Scientist: The target is FAD synthase from a Candidatus Woesearchaeota archaeon, and the binder is a 64-residue minibinder.

The target sequence is: MKKVITFGSFDILHEGHKHYLKEAKSYGHLIVIVARDENIQKFKAKNPINNENQRLQQIQNLDFVDEAVLGHKEDILKVLEEHKPDMICLGYDQKTIDEEKLKQELKKRNLNAEIVRCKAFKPDVFKSSKLNSNS

The starting binder is: QQQEEEEAERLFQEGLQAAAEHFPDEEAREDRRNYLRSLRRMRRYGGARMLMQHHLFFLLFWFH

This is the structural model for those sequences.
Amino acid sequence: MKKVITFGSFDILHEGHKHYLKEAKSYGHLIVIVARDENIQKFKAKNPINNENQRLQQIQNLDFVDEAVLGHKEDILKVLEEHKPDMICLGYDQKTIDEEKLKQELKKRNLNAEIVRCKAFKPDVFKSSKLNSNS
Amino acid sequence: QQQEEEEAERLFQEGLQAAAEHFPDEEAREDRRNYLRSLRRMRRYGGARMLMQHHLFFLLFWFH
Repeated sequence: MKKVITFGSFDILHEGHKHYLKEAKSYGHLIVIVARDENIQKFKAKNPINNENQRLQQIQNLDFVDEAVLGHKEDILKVLEEHKPDMICLGYDQKTIDEEKLKQELKKRNLNAEIVRCKAFKPDVFKSSKLNSNS
Repeated sequence: QQQEEEEAERLFQEGLQAAAEHFPDEEAREDRRNYLRSLRRMRRYGGARMLMQHHLFFLLFWFH
């Protein structure tokens, strides 16, 4: 069975996230990397509503997720060296502009993972920035 | 060393361009620019590496 890694913050879990993770699971053994609070604060300039352990546990509790782990603070690709996945799933609405940077880093680390794009689920309703307002 | 500083400057400039594209208002853009300047200021061999981590974070985590 293939090892599949996907990444996310997953601050407020919604059906779009679950659809995305189920698609990733369809490729094999699903390992989900959950962002650290420090990295969200540093890179998104926001405090998450749920802390990293709460977010991790929410993902671990999904029956279609095989493993959930916290990412690394300083080298966010270190987890790929540790798990050596066959496949990395990126979200549909993530820009492709830096995919080449990811490919270069994989090559430098002698990693052979295939990059796959997952399809968006109802993108107009489940964009995470709109859901943080809590209707 | 020289190549690392040139790479750090390139990644910094790409980060400034991405900030203009991804952040909705000038206050958010200025906060991002200040953060990128702080990453560039890390002078030991980590400057380019930290800027690469910034780009990779946006690729992997931004929309989920």

What is the site like?

Colleague: It combines nonpolar target residues, including Phe7, Ile33, Phe43, Ile76, Leu77 and Leu102, with charged ones such as Lys42, Lys44, Lys101 and Glu105. The binder meets them mainly through its third helix and tail. Every structure and effect on binding here comes from a computational prediction, with nothing measured.

Scientist: What does H55Y/F57L/L60R do to the starting binder?

Colleague: Binder His55 rests on target Lys101, Phe57 on the target patch around Ile40 and Phe43, and Leu60 on target Phe7. Predicted affinity is lower, and the variant has no reliable placement. Putting a charge beside Phe7 may be costly, but the three effects cannot be separated.

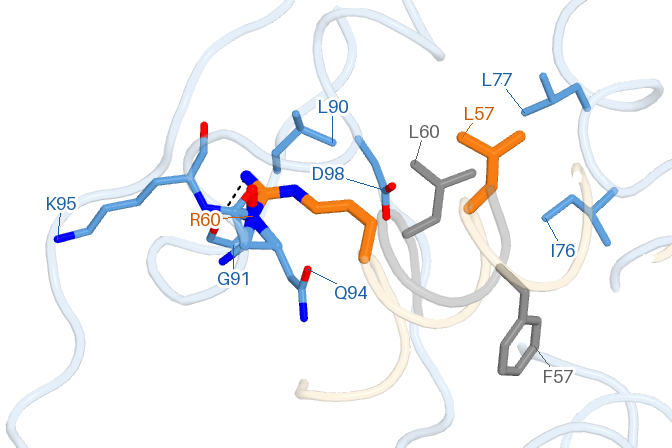
L60R and F57L near target Ile76, Leu77 and Leu90, with old side chains gray, new ones orange and target residues blue. These views use one predicted model apiece and draw its polar contacts as dashes; some don't hold up in repeat predictions, and the text doesn't count them.

Scientist: What about E14D/L56P?

Colleague: Binder Glu14 forms a salt bridge with target Lys101, while Leu56 touches target Ile76, Leu77 and Leu102. The pair is predicted to be harmful, leaving the binding arrangement uncertain. Proline probably disrupts the third helix, and the shorter aspartate may reach the lysine poorly.

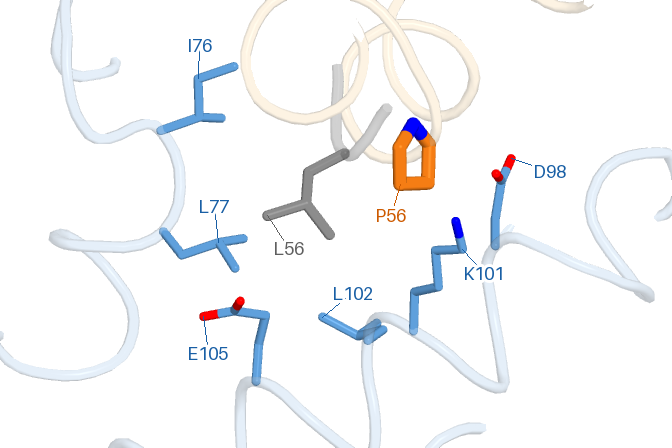
L56P with target Ile76, Leu77 and Leu102.

Scientist: And F57R alone?

Colleague: Binder Phe57 lies against target Ala35, Asn39, Ile40, Phe43 and Lys44. Predicted affinity is lower, so the start remains the running best. No dependable pose emerges, but a flexible, charged side chain is plausibly a poor substitute for a ring packed there.

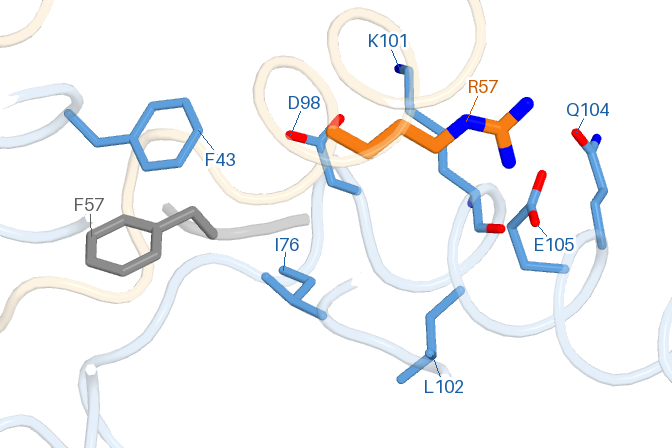
F57R overlaid on the earlier design's pose, with target Phe43, Ile76 and Lys101.

Scientist: How does Y35F/M52Q fare?

Colleague: Binder Tyr35 touches target Lys42 and Phe43, and Met52 touches target Lys101 and Glu105. Predicted affinity is much higher, making this the running best. Gln52 hydrogen-bonds to target Glu105, while Phe35 has no lasting target contact. Binder Ser38 now hydrogen-bonds to the backbone of target Phe43, and binder Met42 meets target Lys42. Losing the tyrosine hydroxyl may let the second helix settle differently, though this variant alone cannot assign credit.

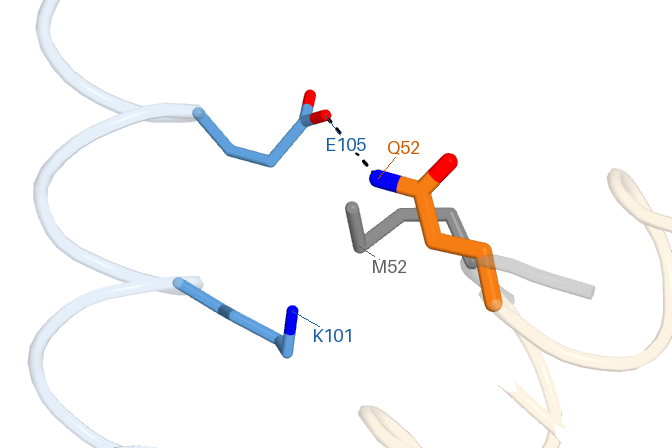
M52Q beside target Lys101 and Glu105.

Scientist: From there, what does L59F/F61I do?

Colleague: Binder Leu59 contacts target Gln94, Asp98 and Leu102, and Phe61 sits among target Phe7, Gly8, Ile33 and Ala35. The pair is predicted to be very harmful, with no trustworthy placement. Isoleucine may fill the ring's pocket poorly, or the larger residue at 59 may crowd its neighbors.

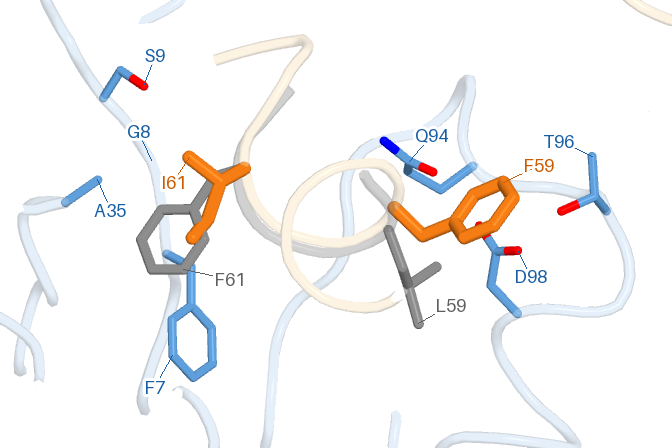
F61I and L59F with target Phe7, Gly8, Ala35 and Gln94.

Scientist: What happens with F35Y/M50Q/Q52M?

Colleague: Binder Phe35 has no steady partner, Met50 leans on target Lys42 and Phe43, and Gln52 bonds to target Glu105. Predicted affinity is much lower. The binder shifts, Tyr35 and Met52 recover their starting contacts, Gln50 disengages, and Ser38 loses target Phe43. Both the restored hydroxyl and the lost methionine packing could contribute.

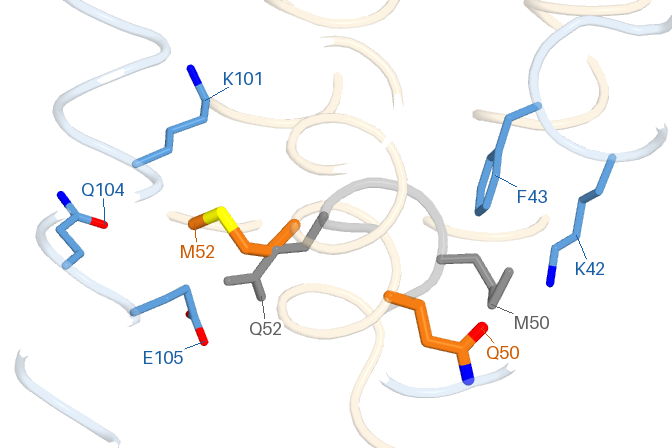
Q52M and M50Q with target Lys42, Phe43, Lys101 and Glu105.

Scientist: And R49G/F61Y?

Colleague: Binder Arg49 hydrogen-bonds to the backbone of target Glu74, and Phe61 occupies the pocket by target Phe7. This variant has far lower predicted affinity and cannot be placed with confidence. Glycine removes the bonding side chain and may loosen the helix, while tyrosine may bury an unpaired hydroxyl.

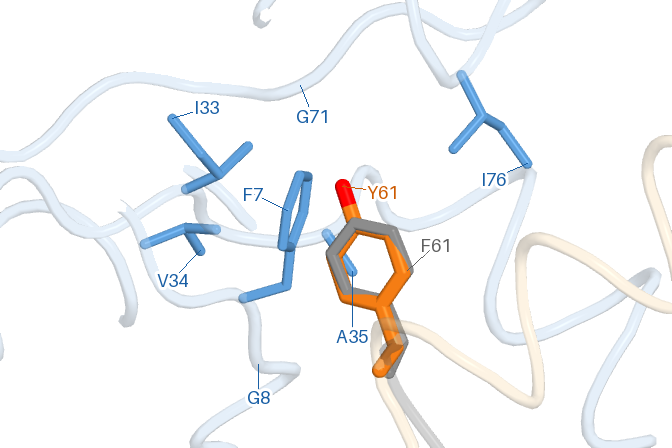
F61Y among target Phe7, Gly8, Ile33 and Ala35.

Scientist: What comes of R41T/H55D?

Colleague: Binder Arg41 only grazes target Gln41 and Ala45, while His55 rests on target Lys101. Together the replacements are predicted to be strongly harmful. Thr41 makes no stable contact. Asp55 forms a salt bridge with target Lys101, but binder Glu14 loses its own, so the new charge pair may merely displace an existing one.

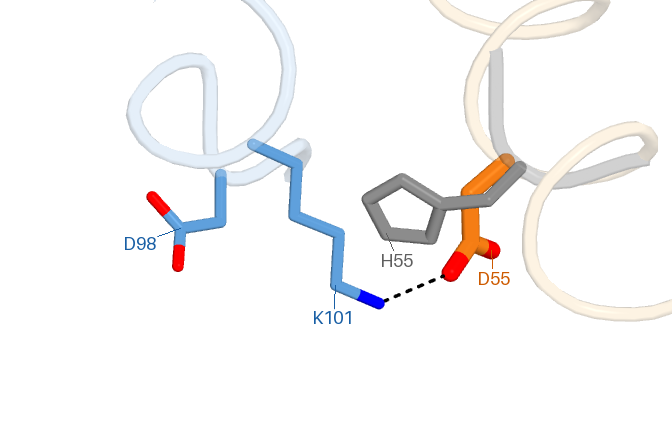
H55D beside target Asp98 and Lys101.

Scientist: How about R37L/W62N?

Colleague: Binder Arg37 brushes target Ala45. Binder Trp62 lies against target Lys44 and hydrogen-bonds to it through its own backbone. Predicted affinity is much lower, and the pose is unresolved. Losing the broad ring against the lysine is a likely cause, although it is not isolated.

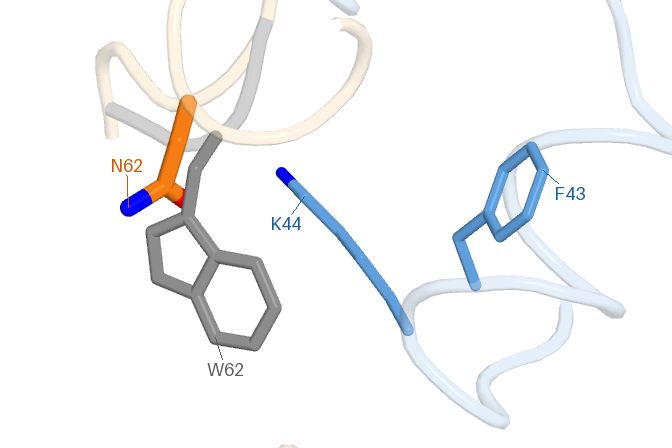
W62N with target Phe43 and Lys44.

Scientist: What does Q52M do by itself?

Colleague: It removes binder Gln52's hydrogen bond to target Glu105. Predicted affinity is higher, and this becomes the running best. Binder Met52 and Leu11 both touch target Lys101, and Leu56 regains target Leu102, suggesting that packing is worth more here than that bond. The binder now differs from the start only by Y35F, which therefore accounts for the gain over the start.

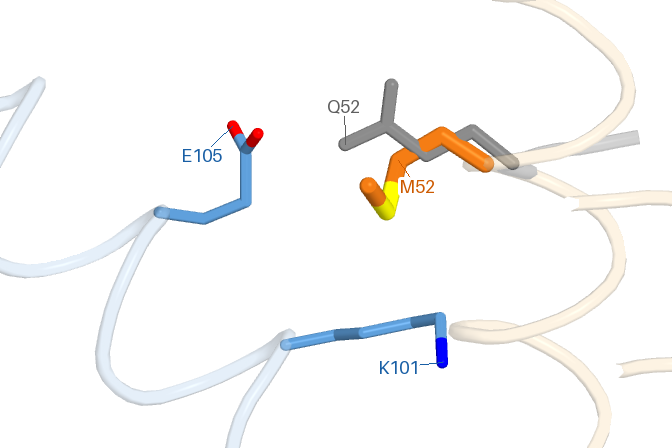
Q52M beside target Lys101 and Glu105.

Scientist: What about N34S/L56F/F57L?

Colleague: Binder Asn34 touches target Ala45, Leu56 meets target Ile76, Leu77 and Leu102, and Phe57 covers target Asn39, Ile40, Phe43 and Lys44. The combination is predicted to be very harmful. Ser34 bonds to the backbone of target Lys44, and Phe56 extends to target Lys101 and Glu105. However, Leu57 misses target Ile40 and Lys44, and binder Met50, Gln53 and His54 all leave target Phe43. Those losses may outweigh the additions.

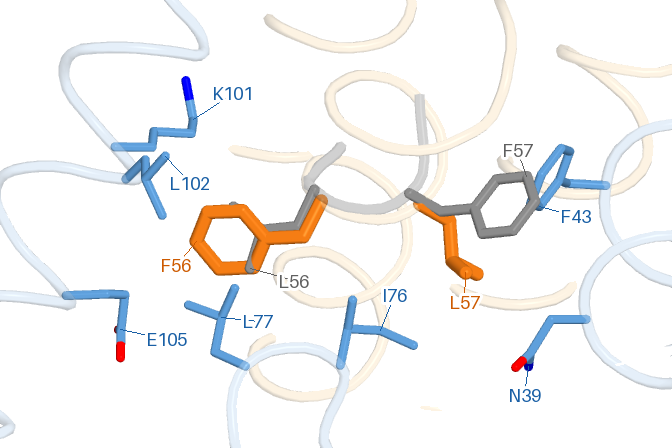
L56F and F57L with target Asn39, Phe43, Ile76 and Leu102.

Scientist: And E14Q/L59Y?

Colleague: Binder Glu14 pairs with target Lys101, and Leu59 sits against target Leu90, Asp98 and Leu102. Here predicted affinity is lower. Tyr59 gains a hydrogen bond to target Arg117, but neutral Gln14 disengages, and binder Leu11 and His55 also lose target Lys101. Releasing that lysine may cost more than the new bond returns.

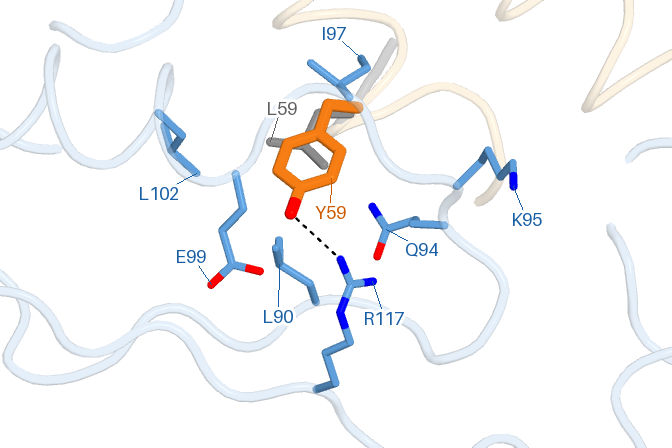
L59Y among target Leu90, Ile97, Leu102 and Arg117.

Scientist: What is the effect of H54F?

Colleague: Binder His54 contacts target Phe43. The replacement is predicted to be harmless, with little change either way, and is not carried forward. Phe54 touches the same residue, so either ring seems to serve.

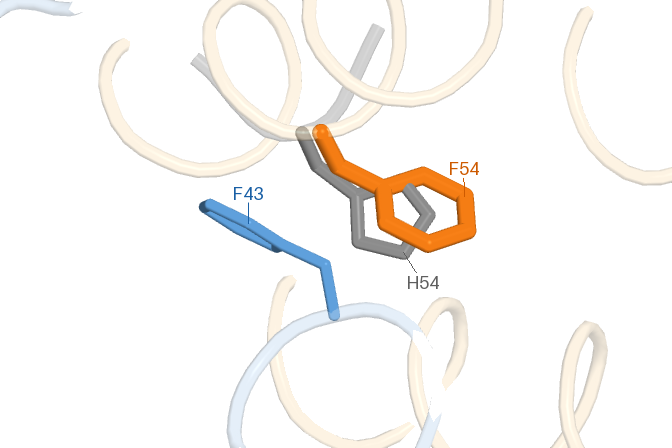
H54F beside target Phe43.

Scientist: How does S38F/Q53Y turn out?

Colleague: Both binder residues touch target Phe43. Ser38 also hydrogen-bonds to its backbone, and Gln53 to the backbone of target Ile76. Predicted affinity is far lower. Phe38 lies against target Lys42 and Phe43, while Tyr53 touches target Ile76 and bonds to Asp75. Both bonds to the target backbone disappear, and the bulky rings apparently fail to compensate.

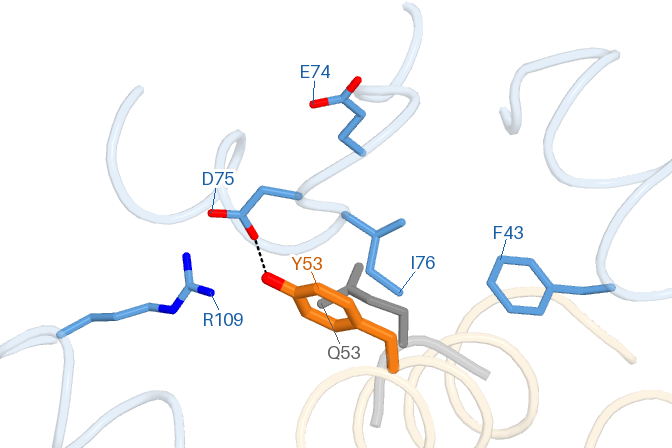
Q53Y with target Phe43, Asp75 and Ile76.

Scientist: What about A28D/A48P/H54F?

Colleague: Neither binder alanine has a persistent target contact, and His54 touches target Phe43. The set is predicted to be helpful and becomes the running best. Phe54 keeps that contact, Asp28 and Pro48 stay off the target, and binder Ser38 adds a bond to the backbone of target Lys42. H54F alone gives that bond too, so the contacts do not explain the gain. The other replacements might affect the binder's own helices.

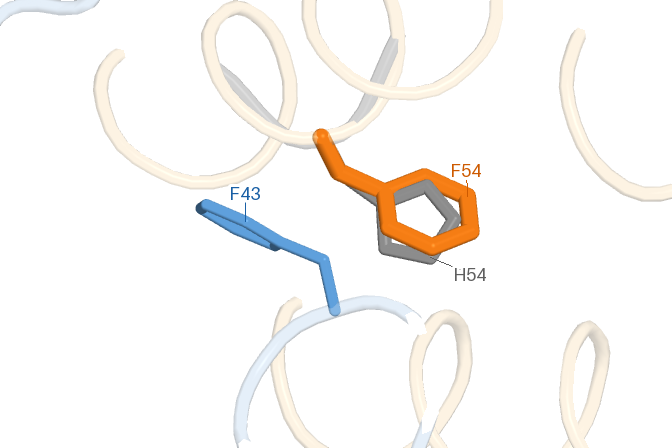
H54F next to target Phe43.

Scientist: And M52Y/L60V?

Colleague: Binder Met52 rests on target Lys101, and Leu60 on target Phe7. Predicted affinity is lower. Tyr52 adds a hydrogen bond to target Glu105 and Val60 still reaches Phe7, but binder Leu11 loses target Lys101 and Leu56 loses target Leu102. Those contacts are also absent with Gln52, hinting at a similar trade, though valine's weaker helix preference could matter too.

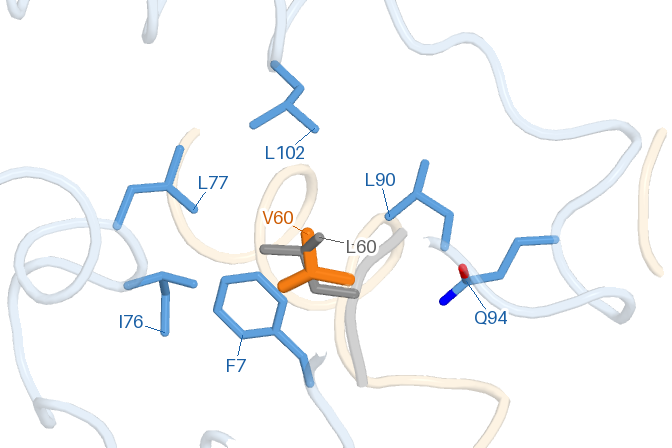
L60V among target Phe7, Ile76, Leu77 and Leu90.

Scientist: What does F61W do?

Colleague: Binder Phe61 nestles among target Phe7, Gly8, Ile33, Ala35 and Ile76. The replacement is predicted to be harmful. Trp61 keeps all those partners and hydrogen-bonds to the backbone of target Ile33, while binder Leu11 loses target Lys101. The contacts offer no clear explanation, but the larger ring may strain the fit.

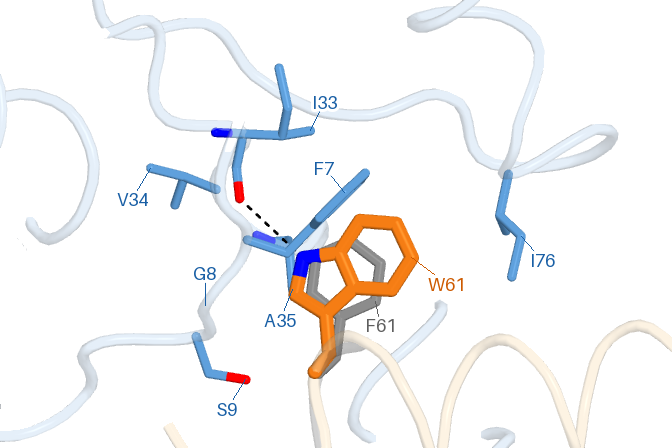
F61W with target Phe7, Gly8, Ile33, Ala35 and Ile76.

Scientist: How about L56P/L60D/F63W?

Colleague: Binder Leu56 touches target Leu77, Lys101 and Leu102, Leu60 touches target Phe7, and Phe63 touches target Ile97. Predicted affinity is much lower, with no credible pose. A proline within the helix and a charge facing a nonpolar surface are both plausible causes, and the tryptophan's part is unknown.

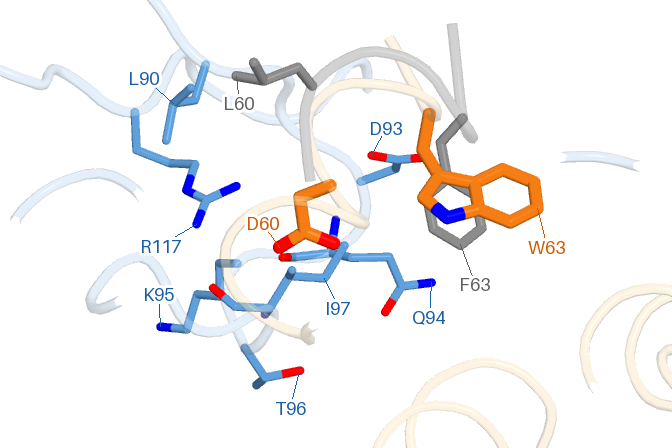
L60D and F63W overlaid on the earlier design's pose, with target Leu90, Gln94 and Ile97.

Scientist: Which design is best overall?

Colleague: The one carrying A28D/Y35F/A48P/H54F. Its predicted affinity is much higher than the start's, and its interface is modelled with confidence.

Its sequence is: QQQEEEEAERLFQEGLQAAAEHFPDEEDREDRRNFLRSLRRMRRYGGPRMLMQFHLFFLLFWFH

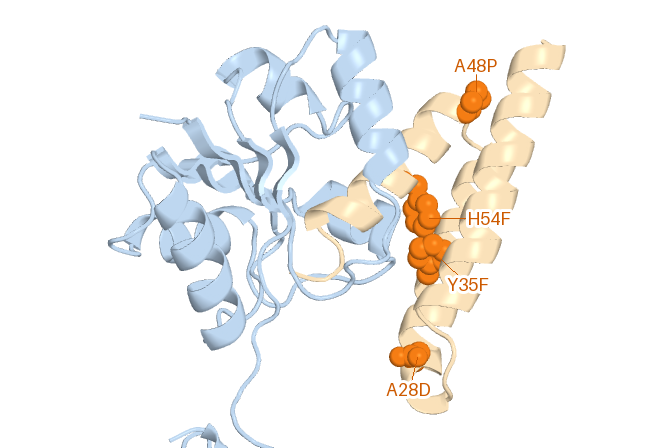
The final complex, with the target pale blue, the binder pale orange and side chains that differ from the start as orange spheres.

Scientist: So what does this target want from a binder?

Colleague: The predictions favor an intact third helix with a nonpolar face. Binder Phe57 covers target Ile40 and Phe43, while Phe61 fills the pocket by target Phe7 and Ile33. Leucines at binder positions 56, 59 and 60 meet the surface formed by target Phe7, Leu77, Ile97 and Leu102. In the tail, Trp62 lies on target Lys44, and His64 pairs its backbone with that of target Phe10.

Around that core, they favor Ser38 and Gln53 for hydrogen bonds to the target backbone, Met50 and either histidine or phenylalanine at 54 against target Phe43, and Glu14, Met52 and His55 around target Lys101. At binder position 35, phenylalanine is preferred to tyrosine despite making no steady contact.

They disfavor arginine at 57 and tryptophan at 61. Combined replacements also argue, less directly, against proline at 56, charge at 60 and bulky rings at 38 and 53. An added hydrogen bond or salt bridge is a poor reason to disturb existing packing, since several variants gain one and still have lower predicted affinity.